# Designing a minibinder for the serine/threonine protein phosphatase PrpC

Target, PrpC: MTLASVVLNVAALSDLGLKRAVNEDSVFAESPVFLVADGMGGHAAGDKASQAVVAAFAPLAGTRVSTAEIGAALARANEAVSTISAQHSRGAGSTVAAVALVEYEEVPHWLVFNVGDSRVYRHHGNELEQLTIDHSLGQELVDAGELRAEDLATFPQRNVITRAIGADDNMADSWLVPVVNGERLLICSDGLSGEVSDEGIRATLTMCGRPETAAAALVRRAKQAGGRDNISVVVVDVVSGGIAGGLQDSTDSRQSSSAVHTSTMLEGTTVPVRRRG

Starting binder: SEEKEKILEILKKLKELVKEIDDEKRRKILERKLDRLEKYVEENEVSEEIRRRFRALLRVFEYWMEAYRKEGNRELDFLREDLENFEEFLRE

Modelled complex:
């Protein structure tokens, strides 16, 4: 059926944290697009960069969007942030982590996408799964078989970001995932995931019935754990209009919740930007 | 009912975990909250969905108790908060 039948409850919070002087994160949470952008750069360039990411996607609010339109918005974001970067001696960049509500094969889907190390998680049935794969040195070495997963936490440069909006390497990864009734999506900057473990995130999302309560609890816990970075979260609950939850294929599946990797669907609309590497 | 009996067994396990807490003030607060949950279950119709929420609570509770054993009383403040949020969740 159509995207118009999907009913969502949404909350978004962005917090300076306890150690930073400026909040360089930005959030956007207006259907069909939900995103967090984590800005970087000196002299307030990072906050301009993350705001430019939001500005590139904001015109899509309240419209029916396709994967092509998301690709075009990513291209606009890259161009805008590249322009900001050229205007600052230390450059500028931003992450993005997002979901967009799209129709695929006549069924509502999330187009999940990221550039950088901000994340999208899915919480369903008391289980938490990260849907995105970090664009970080540690993660890329693990994916290449050059670092063991159990050694990632102690790898010194694990958090060096390897892709960013406005940088030379700015290619997004993306996935199509069916919209499932009763699921909760969490989109966050590393100010959350760097302070609160995945199990702490899962516990919080499980126990908070409303997205507003969950968002507030996550930010509070990140601050209590150290609050070393800006902390941004968007929580999206699917009330209805998706497929039925809890069905698992043991031998035969018609509507699995399995992700479909779609990074090539966005590639043709992005123009590489030659800035900092 | 069958659902009530399962939930009451879960609550019994939670109360036993709370006995491990040395800090009397924190222990008594958690005990009172568990007593309120028990009263809710005894006074209301409960569904399979409500039982699933209590099973999820047990898993979260065990996580925070493990964290408490390793890191101390601060982790119990997160457990108290999660229990408060769970109480609100049940009334929705």
């Amino acid at each position: 059926m159509t995207l118009a039948s999907v009913v969502l409850n949404v909350a978004a919070l962005s917090d300076l944290g306890l150690k930073r002087a400026v909040n360089e994160d930005s959030v956007f949470a207006e259907s069909p697009v939900f995103l967090v952008a984590d800005g970087m750069g000196g002299h307030a360039a990072g906050d301009k960069a993350s705001q430019a990411v939001v500005a590139a996607f904001a015109p899509l609010a309240g419209t029916r969007v396709s994967t092509a339109e998301i690709g075009a918005a990513l291209a606009r974001a890259n161009e805008a942030v590249s322009t900001i970067s050229a205007q600052h001696s230390r450059g500028a960049g931003s992450t993005v982590a997002a979901v967009a509500l799209v129709e695929y094969e006549e069924v509502p889907h999330w187009l999940v996408f990221n550039v950088g190390d901000s994340r999208v998680y899915r919480h369903h049935g008391n289980e938490l799964e990260q849907l995105t794969i970090d664009h970080s040195l540690g993660q890329e070495l693990v994916d290449a078989g050059e670092l063991r997963a159990e050694d990632l936490a102690t790898f010194p440069q694990r958090n060096v970001i390897t892709r960013a909006i406005g940088a030379d390497d700015n290619m997004a990864d993306s996935w199509l995932v069916p919209v499932v009734n009763g699921e909760r999506l969490l989109i966050c900057s590393d100010g959350l995931s760097g302070e609160v473990s995945d199990e702490g995130i899962r516990a919080t999302l499980t126990m908070c019935g409303r997205p507003e309560t969950a968002a507030a609890a996550l930010v509070r816990r990140a601050k209590q754990a150290g609050g070393r970075d800006n902390i941004s979260v968007v929580v999206v609950d699917v009330v209805s209009g998706g497929i039925a939850g809890g069905l698992q294929d043991s031998t035969d599946s018609r509507q699995s919740s399995s992700a479909v990797h779609t990074s090539t669907m966005l590639e043709g609309t992005t123009v590489p930007v030659r800035r900092r590497g | 009912s069958e659902e009530k009996e399962k939930i009451l067994e879960i609550l019994k396990k939670l109360k036993e975990l709370v006995k491990e807490i040395d800090d009397e003030k924190r222990r008594k607060i958690l005990e009172r909250k568990l007593d309120r949950l028990e009263k809710y279950v005894e006074e209301n119709e409960v569904s399979e969905e409500i039982r699933r929420r209590f099973r999820a609570l047990l898993r979260v509770f065990e996580y925070w108790m493990e964290a408490y054993r390793k890191e101390g009383n601060r982790e119990l403040d997160f457990l108290r908060e999660d229990l408060e949020n769970f109480e609100e969740f049940l009334r929705e």

All structures and binding effects described here are computed predictions, not measurements.

## 1. F to Y at position 78

How does changing F to Y at position 78, in binder helix 4, compare with the reference (the best design so far) for affinity?

Prediction: It matches the reference closely. Both rings rest against target R221 and Q224. Tyrosine gains a hydrogen bond to Q224, but a backbone hydrogen bond to R221 disappears, so the effects may cancel. F78 stays.

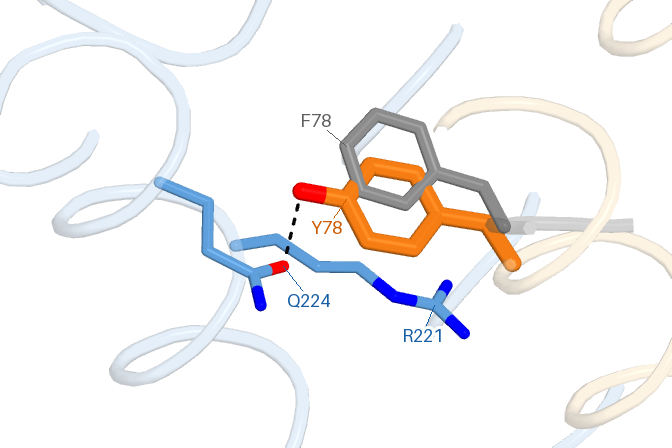
F to Y at position 78 near target R221 and Q224, with the old side chain gray, the new one orange and target residues blue. Only one of the repeated predictions is pictured each time, with dashes for its possible hydrogen bonds; the text counts only contacts that most of the models share.

## 2. Y to Q at position 63

Does Y to Q at position 63, in helix 3, strengthen, weaken or preserve binding?

Prediction: It weakens binding. Tyrosine lies against target E199 and G200 and hydrogen-bonds to S197. Glutamine still touches E199 but hydrogen-bonds to E199 and R202 instead. Binder R59 and R74 also lose hydrogen bonds to the target backbone. A flexible amide probably replaces the ring's broad surface poorly. Y63 stays.

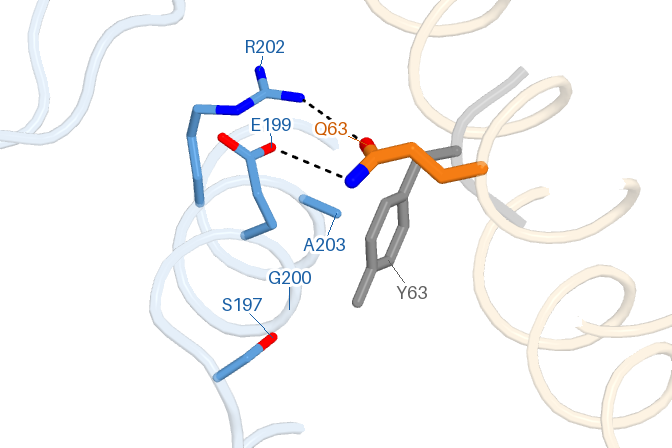
Y to Q at position 63 near target S197, E199, G200 and R202.

## 3. E to Q at position 92

Could E to Q at position 92, the binder's last residue, tighten its hold?

Prediction: No, the hold stays similar. Glutamate touches target R210 and forms a salt bridge with it, whereas neutral glutamine finds no lasting contact. A charge pair at a mobile chain end may contribute little. The reference is unchanged.

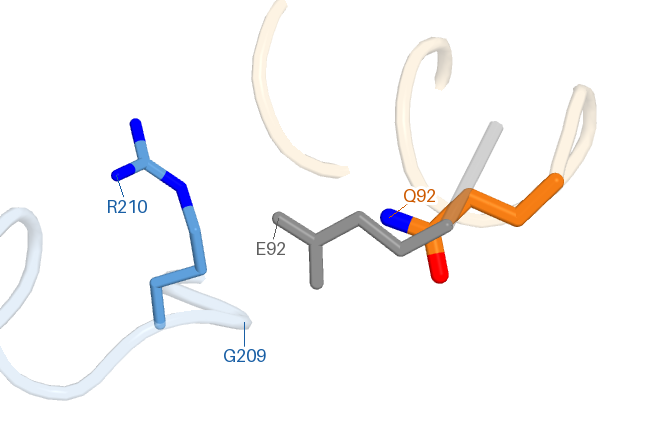
E to Q at position 92 near target G209 and R210.

## 4. E to I at position 81

Would E to I at position 81, in helix 4, improve on the reference?

Prediction: No, it is a large setback. Glutamate forms salt bridges with target R220 and R221. With isoleucine, the binder has no reliable placement, so its contacts are unknown. A short, branched, wholly nonpolar side chain may be a poor partner for these arginines. E81 stays.

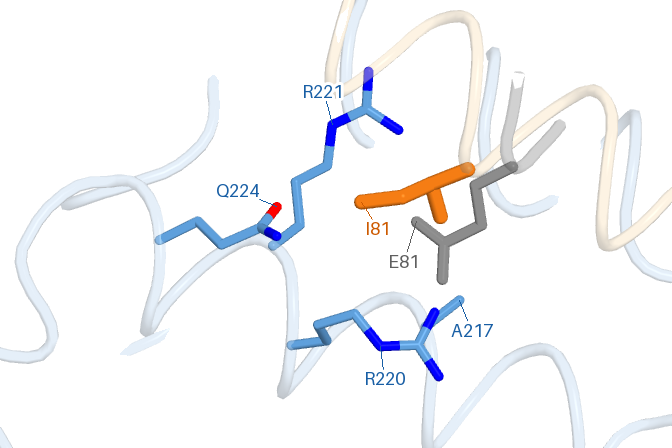
E to I at position 81 near target R220, R221 and Q224.

## 5. R to K at position 59

Does the candidate with R to K at position 59, in helix 3, retain less affinity than the reference?

Prediction: No, it retains about the same. Arginine forms a salt bridge with target E127, hydrogen-bonds to the N126 backbone and leans on the like-charged R202. Lysine only grazes E127, R202 and S250, and binder R74 loses its hydrogen bond to target Q224. Relief of repulsion from R202 may offset these losses. R59 stays.

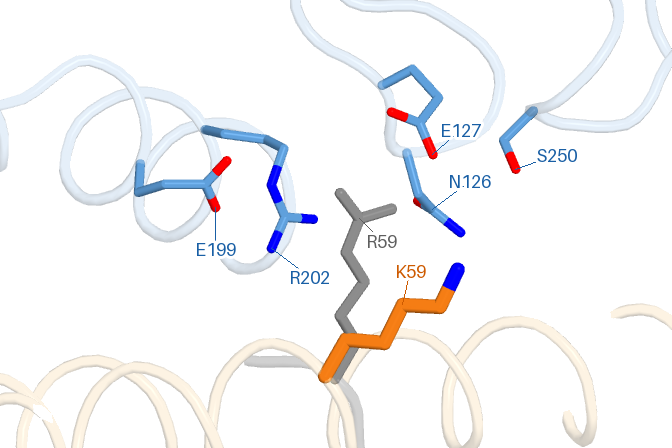
R to K at position 59 near target N126, E127 and R202.

## 6. D to R at position 82

Does D to R at position 82, in helix 4, tend to improve or spoil binding?

Prediction: It spoils binding severely. Aspartate sits against target M207 and forms a salt bridge with R221. Arginine leaves the binding arrangement uncertain. Its greater length could crowd the site, and its positive charge would face another on R221. D82 stays.

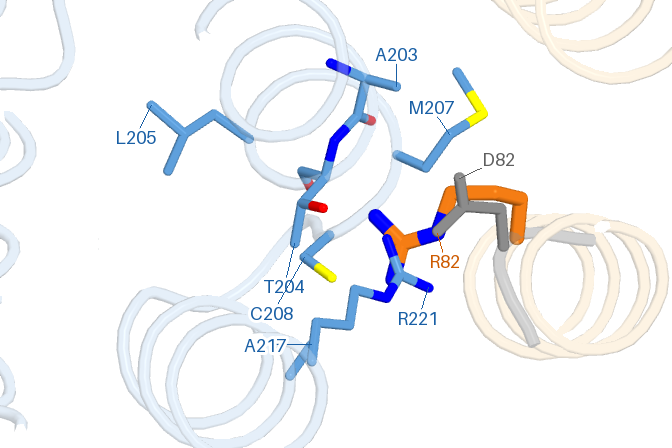
D to R at position 82, overlaid on the reference pose, near target M207 and R221.

## 7. A to G at position 56

How does A to G at position 56, in helix 3, compare with the reference for affinity?

Prediction: It outperforms the reference. Alanine touches target N126, while glycine only brushes N126, T206 and M207. Binder R52 gains a backbone hydrogen bond to N126 as R59 loses its own bond there, and binder E92 gains contact with target G209. Glycine usually destabilizes helices, but here removing a methyl group may let the helix settle against the target. This candidate becomes the reference.

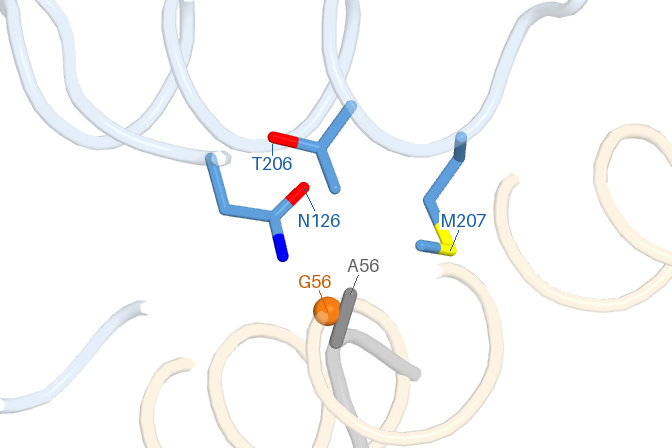
A to G at position 56 near target N126, T206 and M207.

## 8. L to V at position 83

Does L to V at position 83, in helix 4, strengthen, weaken or preserve binding?

Prediction: It weakens binding. Neither residue makes steady contact with the target. Elsewhere, binder R53 gains a hydrogen bond to target T206 and binder N85 meets M207, while binder R55 and E92 lose contact with D249 and G209, respectively. These shifts offer no clear explanation. Valine, smaller and less suited to helices, may support the binder's fold less well. L83 stays.

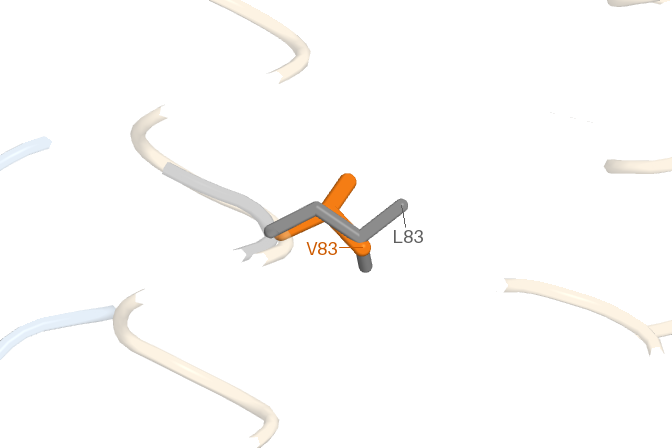
L to V at position 83, with no target residue close enough to show.

## 9. V to A at position 60

Could V to A at position 60, in helix 3, tighten the binder's hold?

Prediction: Yes, the hold is tighter. Valine presses against target A203, T206 and M207, whereas alanine only skims E199, R202 and A203. Binder R53 gains a hydrogen bond to the T206 backbone. Binder Y63 loses its bond to S197, and binder F78 and D82 lose contact with Q224 and M207, respectively. Despite these losses, the smaller, helix-favoring alanine may seat helix 3 better. The change joins G56 in the reference.

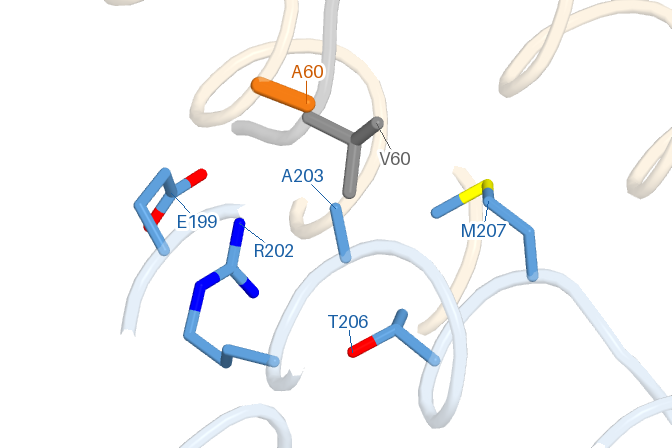
V to A at position 60 near target A203, T206 and M207.

## 10. G to F at position 56

Would G to F at position 56 improve on the reference?

Prediction: No, it is a large setback. Glycine lightly touches target N126, R202, T206 and M207, and with phenylalanine no dependable binding pose emerges. Since even alanine fares worse than glycine, this spot probably has no room for a ring. G56 stays.

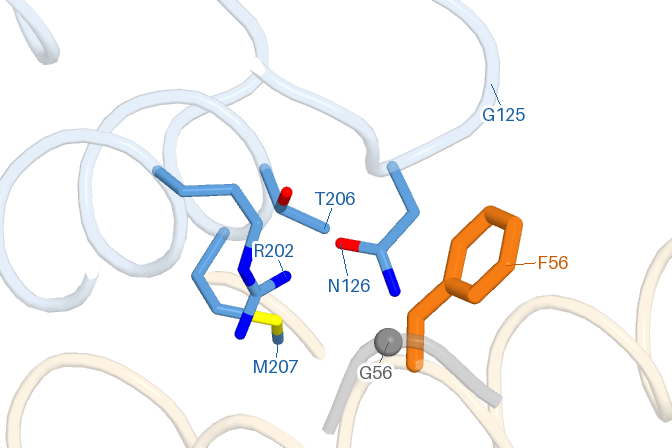
G to F at position 56 near target N126, R202, T206 and M207.

## 11. F to Y at position 78

With G56 and A60 now in place, does F to Y at position 78 leave the binder with less affinity?

Prediction: No, it has more. Both rings lie against target R221, so the contacts do not explain the gain. The same change is neutral in candidate 1, suggesting that its value depends on how the rest of the binder sits. Y78 is carried forward into the reference.

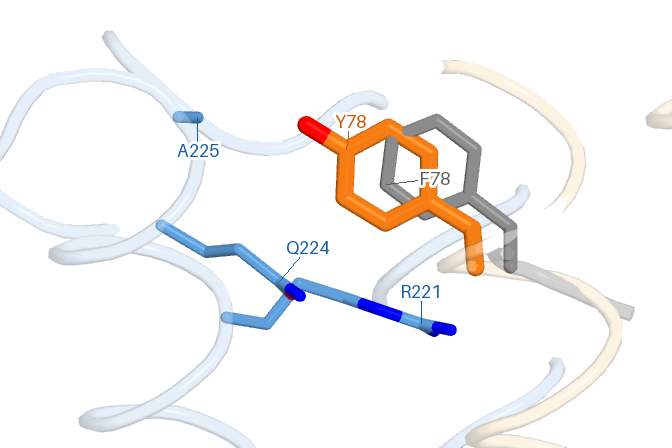
F to Y at position 78 near target R221, Q224 and A225.

## 12. D to E at position 82

Does D to E at position 82 tend to improve or spoil binding?

Prediction: It spoils binding severely. Aspartate forms a salt bridge with target R221. Glutamate keeps the charge and adds just a methylene group, yet the binder can no longer be placed with confidence. Together with candidate 6, this suggests that the site needs a short side chain and that negative charge alone is insufficient. D82 stays.

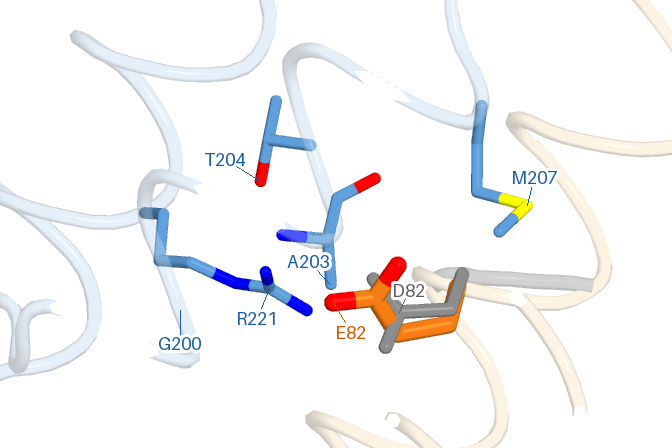
D to E at position 82, overlaid on the reference pose, near target T204, M207 and R221.

## 13. L to R at position 57

How does L to R at position 57, in helix 3, compare with the reference for affinity?

Prediction: It falls far short. Leucine makes a hydrophobic contact with target M207, while the arginine candidate has no trustworthy docking position. Burying a charge against methionine is probably costly. L57 stays.

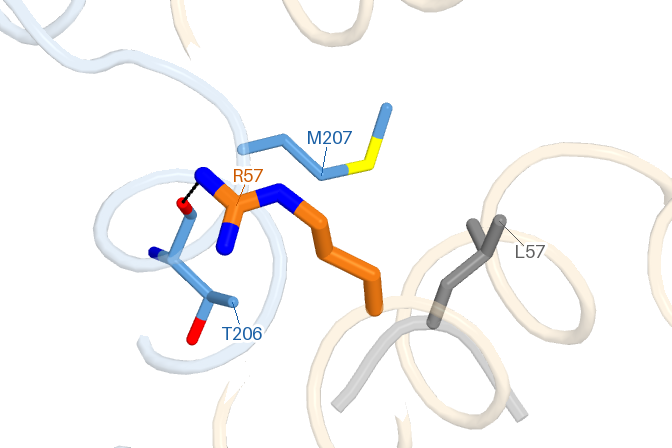
L to R at position 57 near target T206 and M207.

## 14. E to Y at position 81

Does E to Y at position 81 strengthen, weaken or preserve binding?

Prediction: It roughly preserves binding. Tyrosine trades the salt bridge with target R221 for packing against R221 and Q224, and binder R59 regains its hydrogen bond to the target's N126 backbone. Negative charge therefore seems dispensable here. An aromatic ring can interact favorably with arginine in a way that isoleucine, tried in an earlier reference, cannot. E81 stays.

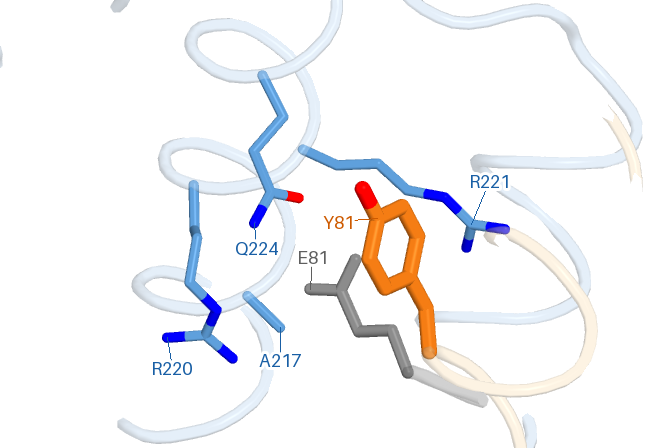
E to Y at position 81 near target R220, R221 and Q224.

## 15. E to L at position 92

Could E to L at position 92 tighten the binder's hold?

Prediction: No, the hold stays similar. Glutamate's packing and salt bridge with target R210 vanish, and leucine finds no stable partner. As with glutamine, this suggests that the terminal contact matters little. E92 stays.

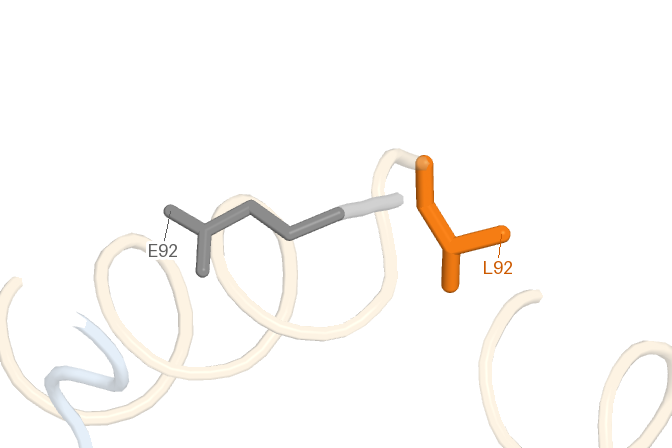
E to L at position 92, with the old binder overlaid on the new pose and no target residue near enough to show.

## What PrpC wants from a binder

The best design is candidate 11, combining A to G at position 56, V to A at position 60 and F to Y at position 78. It is predicted to bind far better than the starting binder, with a confidently modelled interface.

Final binder: SEEKEKILEILKKLKELVKEIDDEKRRKILERKLDRLEKYVEENEVSEEIRRRFRGLLRAFEYWMEAYRKEGNRELDYLREDLENFEEFLRE

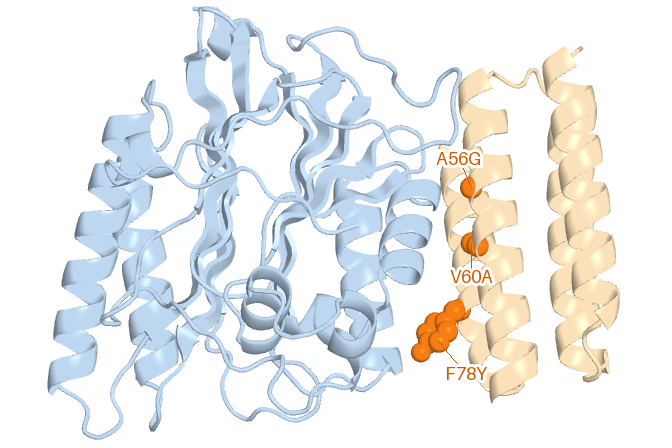
The final complex, with the target pale blue, the binder pale orange and side chains that differ from the start as orange spheres.

On binder helix 3, the predictions favor very small residues facing the target helix around R202 to M207: glycine at 56 and alanine at 60. This apparently permits a close approach, with the backbone of binder G56 hydrogen-bonding to target R202. They also favor hydrophobic leucine at 57 against target M207, and tyrosine at 63 against target E199.

On helix 4, they favor short, acidic D82 paired with target R221, flanked by Y78 and either glutamate or tyrosine at 81. Leucine is preferred to valine at 83, perhaps for the fold. Binder N85, F86 and F89 cover target C208, M207 and G209, respectively, though their importance is untested. Position 59 tolerates lysine, and position 92 can give up its charge.

The predictions argue most strongly against bulk at 56, arginine at 57, isoleucine at 81 and longer side chains at 82, even one with the same charge.